Student: The target is a Cyanovirin-N domain-containing protein from Mycosphaerellales: MAGNFHGSSRNVYLDGRSTLVAECADVNGHHHRTAIDLNDCLTNTNGSLHWARGGNFAASARHIQLFDNGNGLEAELGDGRGGWKHNRINLNERISNDNGRLVML

The starting antibody Fv, with heavy (HC) and light (LC) chains each numbered sequentially, is: VH: QVQLQQPGAELVKPGASVRLSCKASGYTFPNYDIYWVRQRPGQGLQSIGGIVVQNGQTNFNERFKTKATLTVDKSSSIAYLQLNSLTSEDSAVYYCTRDDPGSPVLKFDYWGQGTLVTVSA VL: DIQMTQTTSSLSASLGDRVTISCRASQDILKSLNWYQQKPDGTVKLLIYYTSRLQSGVSSRFSGSGSGTDYSLTIKNLEQEDIATYFCQQYLDYPLTFGGGTKLEIK

Structure prediction before any mutation:
């Protein structure tokens, strides 16, 4: 299942630590500013980043940023044992543009 | 002005321990983590480890796990590196530096001037 | 551990020159690379972070580039104050590791 939000969006950035913001085109081609909190989308399982509703990944993360023009998110995730693991995730896997609104599929 | 103040030099005997200080000023000390870096004479820079100032949690380069202990005194804004069982191999300059875990990337934006540790009989 | 290699240990150039210092990682480090300047008195300063981002207060004569395993620092219009040793440093994986350094001398 692929969300592909980035293909119909512009001006993609991260607001604070976890809020994905973009201007997403609606079905008529008009762009709307919209946001989705990635804390509602992602979780940390023992230092590994996974899709999960309400996962609150940022609570155990550091050095959070977007990469690849906002197609991806990267962060260091705590492993529960004092260590940190670098993670990257392609946001297009599950983030979609639903008629000008960012949603998680 | 951000500053990380370190004493200039320490002369110590083999087998002894030494505790190196890094006094922070000009910023909110618990918002940054402190890292320690060693430079042996004529050599490059080598990471020792870091400490999360907020909670005292440490991470070490495995090579220093038994050699070094990291602590902080939040009330005084001082980070400490203790080196144990010193040998001549430990003679080096020891730097402290900082990283903001809230920053998008890891970067050491300010460094102490370094403490020269000389281990000599 | 990720090894960082700076094959040129020292470099001589003239005032006003353009120089490029190379750094190679033993694996892809996903642009997680910083450059530091160490002056002869031991003072260390961050120049470039995340491959190409210029640290606040650093001259625009400095620039960085690279991807994958191959990275470089470029210094334009060399000045006397650029006499230093330059270190690359990766932060993709622990332990954090530095290149061996490239000492720049002005002839």
């Amino acid at each position: 299942m692929a969300g592909n939000f980035h293909g119909s969006s512009r001006n993609v950035y991260l607001d604070g630590r976890s809020t994905l913001v973009a201007e997403c085109a609606d079905v008529n081609g008009h762009h709307h500013r919209t946001a989705i909190d990635l804390n509602d989308c992602l979780t940390n399982t023992n230092g590994s980043l996974h899709w999960a509703r309400g996962g609150n990944f940022a609570a155990s993360a550091r050095h959070i940023q977007l990469f690849d023009n906002g197609n991806g998110l990267e962060a260091e995730l705590g492993d529960g044992r004092g260590g940190w693991k670098h993670n990257r995730i392609n946001l297009n896997e599950r983030i979609s543009n639903d008629n000008g609104r960012l949603v998680m599929l | 002005q951000v500053q990380l103040q370190q004493p200039g030099a320490e002369l110590v005997k083999p087998g002894a321990s030494v505790r190196l200080s890094c006094k922070a000023s000009g910023y909110t000390f618990p918002n940054y983590d402190i890292y320690w870096v060693r430079q042996r004479p004529g050599q490059g820079l080598q990471s020792i480890g870091g400490i999360v100032v907020q909670n005292g949690q440490t991470n070490f380069n495995e090579r220093f796990k038994t050699k070094a202990t990291l602590t902080v005194d939040k009330s005084s804004s001082i980070a400490y590196l203790q080196l144990n069982s010193l040998t001549s191999e430990d003679s080096a300059v020891y730097y402290c530096t900082r990283d903001d875990p809230g920053s998008p990337v890891l970067k050491f934006d300010y460094w102490g001037q370094g403490t020269l540790v000389t281990v000599s009989a | 551990d990720i090894q960082m290699t700076q094959t040129t240990s020292s470099l001589s150039a003239s005032l006003g020159d353009r120089v490029t210092i190379s750094c190679r990682a033993s694996q892809d480090i996903l642009k997680s690379l910083n450059w530091y300047q160490q002056k002869p008195d031991g003072t260390v300063k961050l120049l470039i972070y995340y491959t190409s981002r210029l640290q606040s207060g650093v001259s625009s004569r400095f620039s960085g580039s690279g991807s994958g395993t191959d990275y470089s620092l470029t210094i334009k219009n060399l000045e006397q104050e650029d006499i230093a040793t330059y270190f690359c440093q990766q932060y993709l994986d622990y332990p954090l590791t530095f290149g061996g350094g490239t000492k720049l001398e002005i002839k």

How does it sit?

Tutor: All structures and outcomes here are model predictions, so experiments might show something different. HC CDR3 lies along target R62, H63 and Q65, while HC D33 forms a salt bridge with R62. LC Y50, R53 and Y94 hydrogen-bond to target E74, Q65 and R62 respectively, and LC L92 rests against H86.

Student: What does LC L30G do?

Tutor: It scores level with the start, which remains the best design so far. In CDR1, leucine's packing against target R88 gives way to a backbone hydrogen bond, so the side chain seems dispensable.

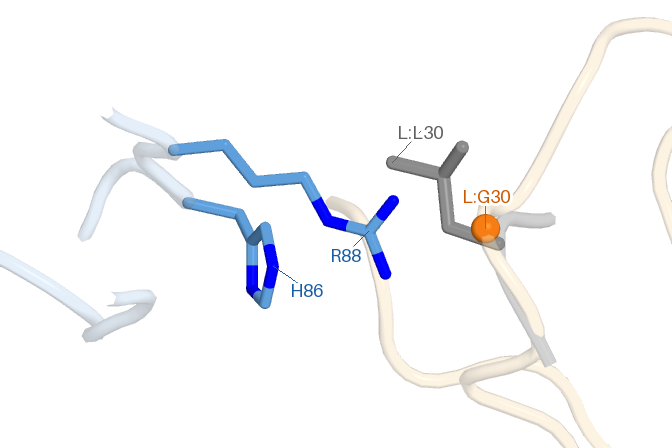
LC L30G near target H86 and R88, with the old side chain gray, the new orange and target residues blue. These views use one predicted model apiece and draw its polar contacts as dashes; the text follows the consensus of the predictions, so the two can differ.

Student: And HC D99K with HC S103Q?

Tutor: That variant scores far below the start. Both CDR3 residues originally hydrogen-bond to target H63, S103 through a backbone bond, and the variant cannot be placed reliably. Charge reversal or added bulk could be responsible.

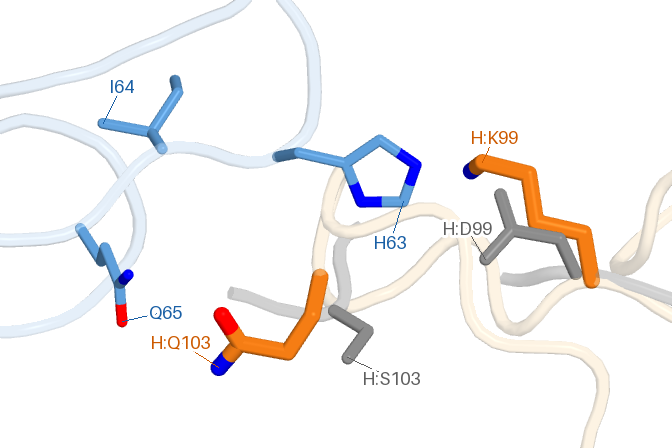
HC S103Q and D99K overlaid on the earlier pose, by target H63, I64 and Q65.

Student: What about HC P104D with LC S32K?

Tutor: The pair is predicted to be harmless, without any gain. HC D104 lies against target Q65 as proline does. LC K32 gains a salt bridge to E74 and packing on H86, but LC Y50 and R53 lose their hydrogen bonds, perhaps cancelling the benefit.

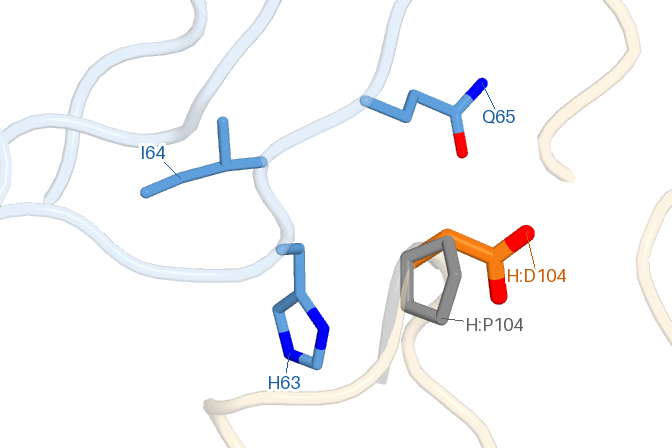
HC P104D beside target H63, I64 and Q65.

Student: How about HC P101L with LC R53Q?

Tutor: Together they are predicted to impair binding severely, and no dependable pose emerges. HC P101 normally presses against target R62 and pairs backbones with H63, while LC R53 bonds to Q65. Proline may hold the loop in shape, but either mutation could cause the drop.

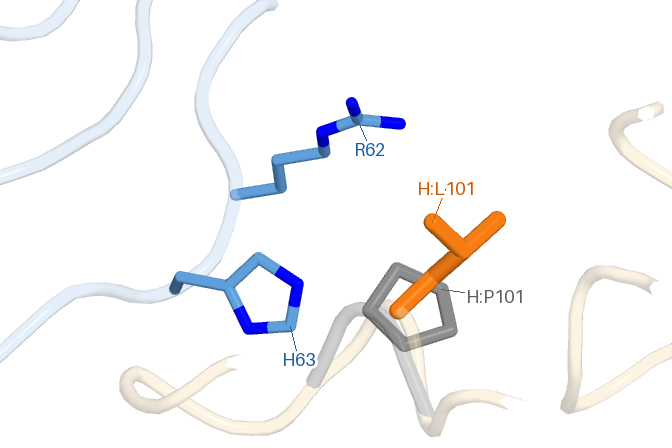
HC P101L superimposed on the earlier pose, with target R62 and H63.

Student: What happens with LC Y91H?

Tutor: It scores far above the start and becomes the best design so far. Both tyrosine and histidine only graze target E76, though nearby LC Y94 now packs against it. The smaller ring might let CDR3 settle, but the contacts hardly explain so large a gain.

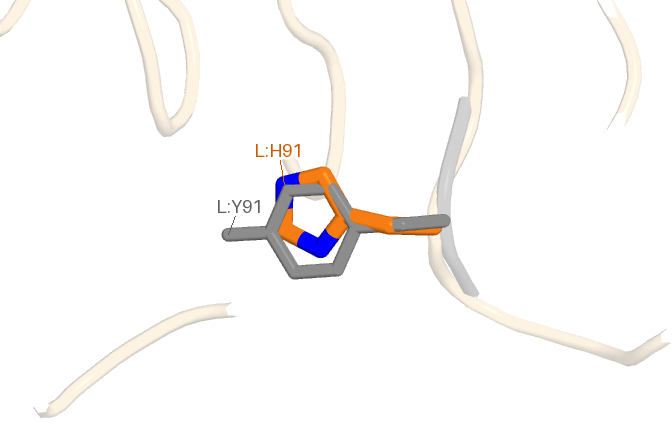
LC Y91H, with no target residue near enough to draw.

Student: On that background, what of HC Q57L with LC Y94F?

Tutor: This scores below the best design so far. HC position 57, in CDR2, loses its contact with target G82. Without a hydroxyl, LC F94 cannot hydrogen-bond to R62 and E76, and merely brushes R62. Either loss could matter.

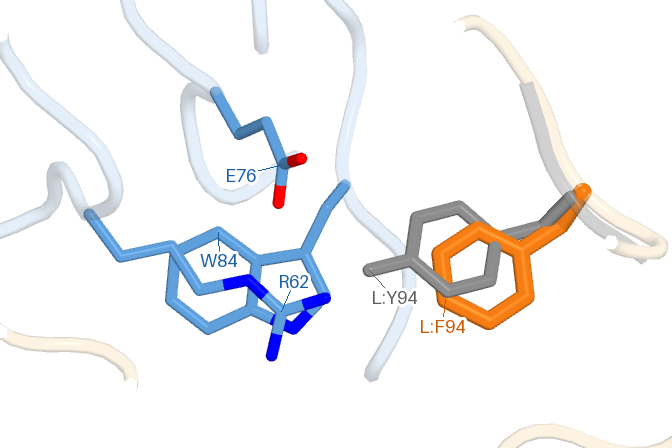
LC Y94F with target R62, E76 and W84.

Student: And HC L106T?

Tutor: It is predicted to be very harmful. Threonine keeps leucine's packing and backbone bond with target H63, even adding hydrogen bonds to H63 and E76. Perhaps leucine fills the space better, or the new bonds cannot repay the cost of burying a hydroxyl.

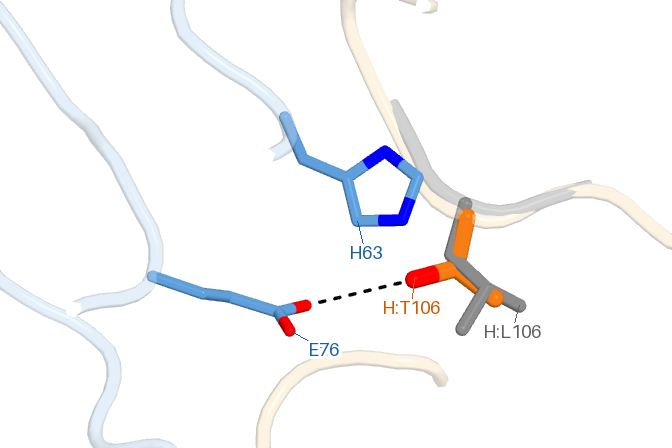
HC L106T next to target H63 and E76.

Student: What about HC T58R with LC Y50R?

Tutor: The variant scores far below the best design so far. HC position 58 skims target G82 either way. LC R50 makes a salt bridge with E74 and bonds to Q65, but brings positive charge near R88, which may repel it. HC P104 gains a backbone bond to Q65, while HC V105 and LC R53 each lose a hydrogen bond. Neither mutation is isolated.

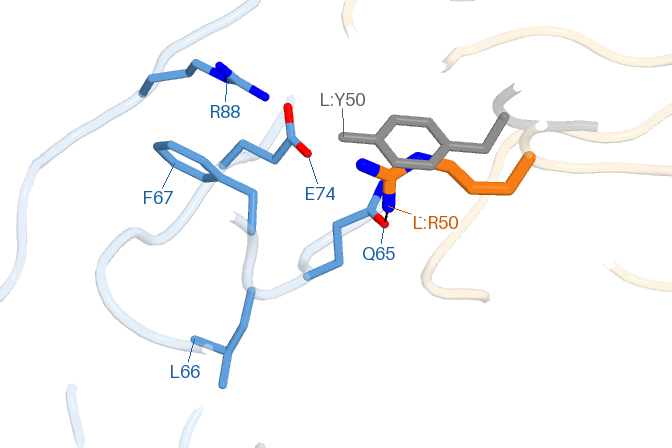
LC Y50R among target Q65, F67, E74 and R88.

Student: What does HC K107R do?

Tutor: It is predicted to be harmless, though no help. This CDR3 position stays positive and makes no lasting target contact with either residue.

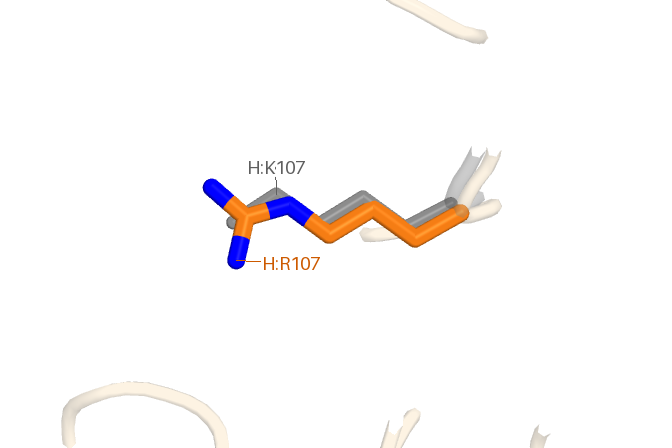
HC K107R, with no target residue within drawing range.

Student: And HC D33A?

Tutor: That is predicted to impair binding greatly. Alanine removes the CDR1 salt bridge to target R62, and the pose becomes uncertain. Since this is the only mutation, the charge pair looks like an anchor.

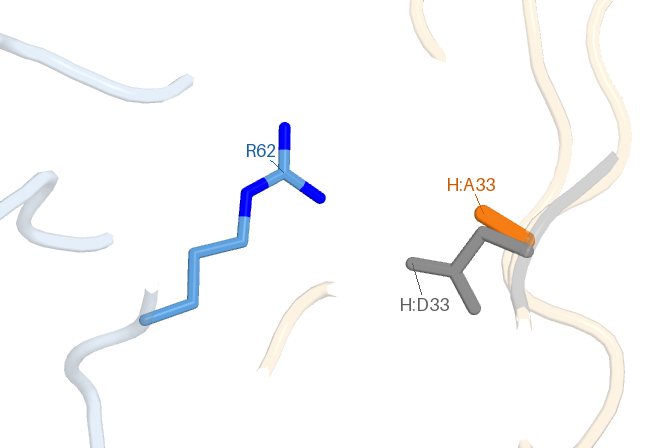
HC D33A laid over the earlier pose, near target R62.

Student: How about HC V52E with LC S32L?

Tutor: The pair is predicted to improve binding, and joins LC H91 in the new best design so far. Neither old residue touches the target consistently. HC E52, in CDR2, adds another salt bridge to R62 and both bonds to and packs against W84. LC L32 settles against H86. Either could contribute.

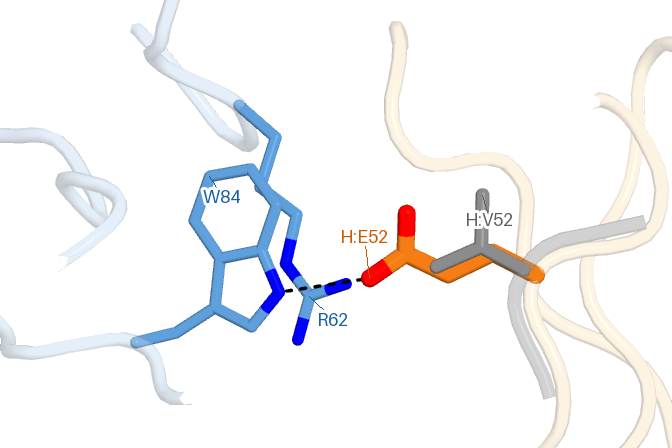
HC V52E with target R62 and W84.

Student: What if HC E52V is combined with HC V105S?

Tutor: It scores about level, so the best design so far stays. The glutamate's contacts vanish, and serine largely gives up valine's packing on target Q65. New contacts may compensate: HC Y35 bonds to R62, while HC P104 and LC Y50 engage Q65, although Y50 loses a bond to R88. So E52 is not indispensable here.

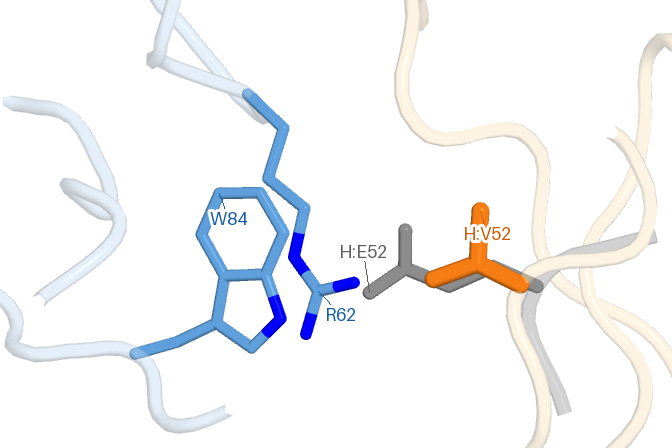
HC E52V by target R62 and W84.

Student: And HC V105Q?

Tutor: This one is predicted to be harmful. Glutamine keeps the packing on target Q65 and adds a hydrogen bond, so the contacts don't explain the decline. A longer, more flexible side chain may fit this loop less well.

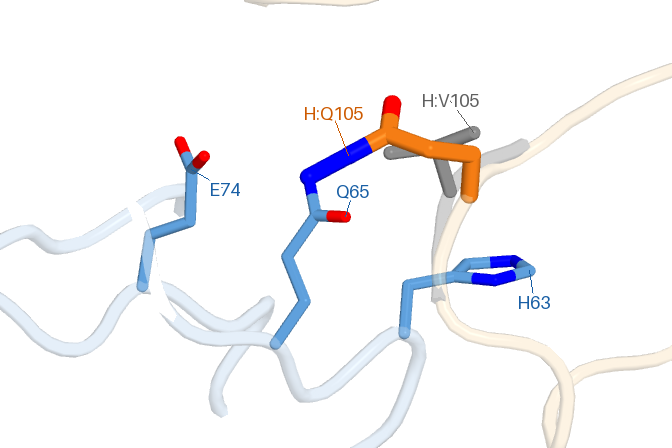
HC V105Q near target H63, Q65 and E74.

Student: What about LC L32N?

Tutor: It scores much the same, and leucine is retained. Asparagine only brushes target E74 and H86, so leucine's packing on H86 appears optional. Neither half of the earlier HC V52E and LC S32L pair can claim the gain alone.

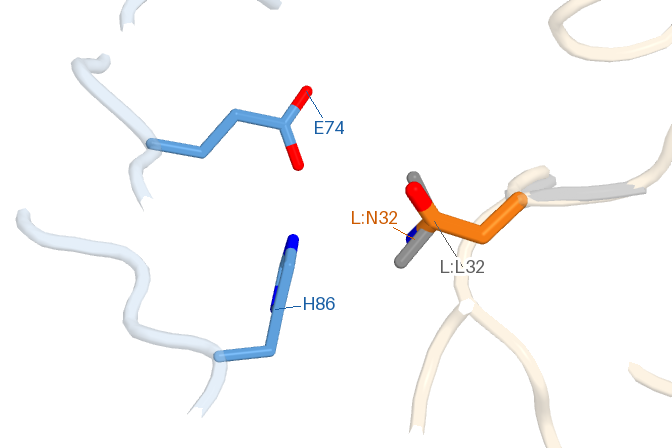
LC L32N beside target E74 and H86.

Student: And LC Y50M?

Tutor: It is predicted to impair binding sharply. This CDR2 tyrosine packs on target E74 and hydrogen-bonds to E74 and R88, whereas methionine scarcely reaches Q65 and E74. HC E52 and V105 also lose packing, and LC R53 its bond to Q65, suggesting that the ring and hydroxyl steady the wider interface.

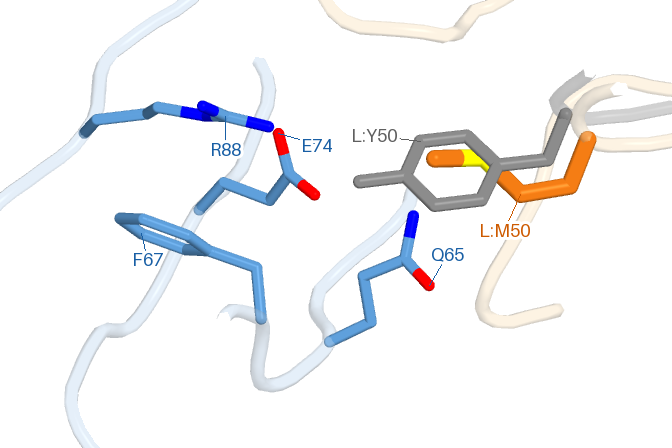
LC Y50M among target Q65, F67, E74 and R88.

Student: Which design is best overall?

Tutor: The one carrying LC Y91H, HC V52E and LC S32L, which scores far above the start and has a confidently predicted interface: VH: QVQLQQPGAELVKPGASVRLSCKASGYTFPNYDIYWVRQRPGQGLQSIGGIEVQNGQTNFNERFKTKATLTVDKSSSIAYLQLNSLTSEDSAVYYCTRDDPGSPVLKFDYWGQGTLVTVSA VL: DIQMTQTTSSLSASLGDRVTISCRASQDILKLLNWYQQKPDGTVKLLIYYTSRLQSGVSSRFSGSGSGTDYSLTIKNLEQEDIATYFCQQHLDYPLTFGGGTKLEIK

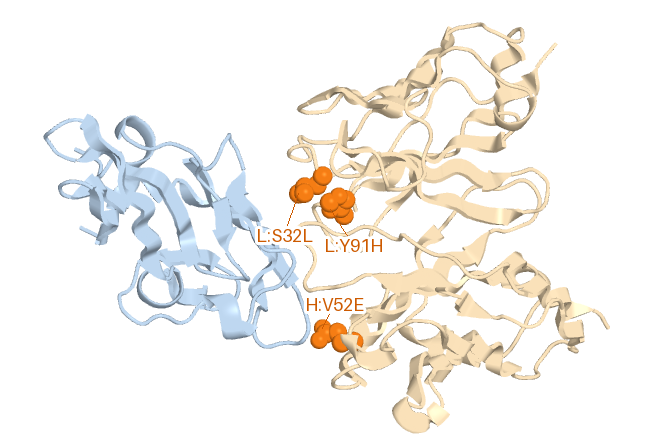
The final complex, target pale blue and binder pale orange, with side chains changed from the start as orange spheres.

Student: So what does this target want from a binder?

Tutor: The predictions favor acidic side chains at target R62, above all HC D33, with HC E52 an optional partner. Along target H63 and Q65, they favor leucine at HC 106 and valine over glutamine at HC 105. They favor tyrosine at LC 50, spanning target E74 and R88, and histidine over tyrosine at LC 91. HC Q57, D99, P101 and S103 and LC R53 and Y94 are worth keeping, though their evidence comes from paired mutations. LC 30, LC 32 and HC 107 tolerate the changes tried. Avoid removing the HC D33 charge or the LC Y50 ring, and avoid polar replacements in HC CDR3 chosen merely for extra hydrogen bonds.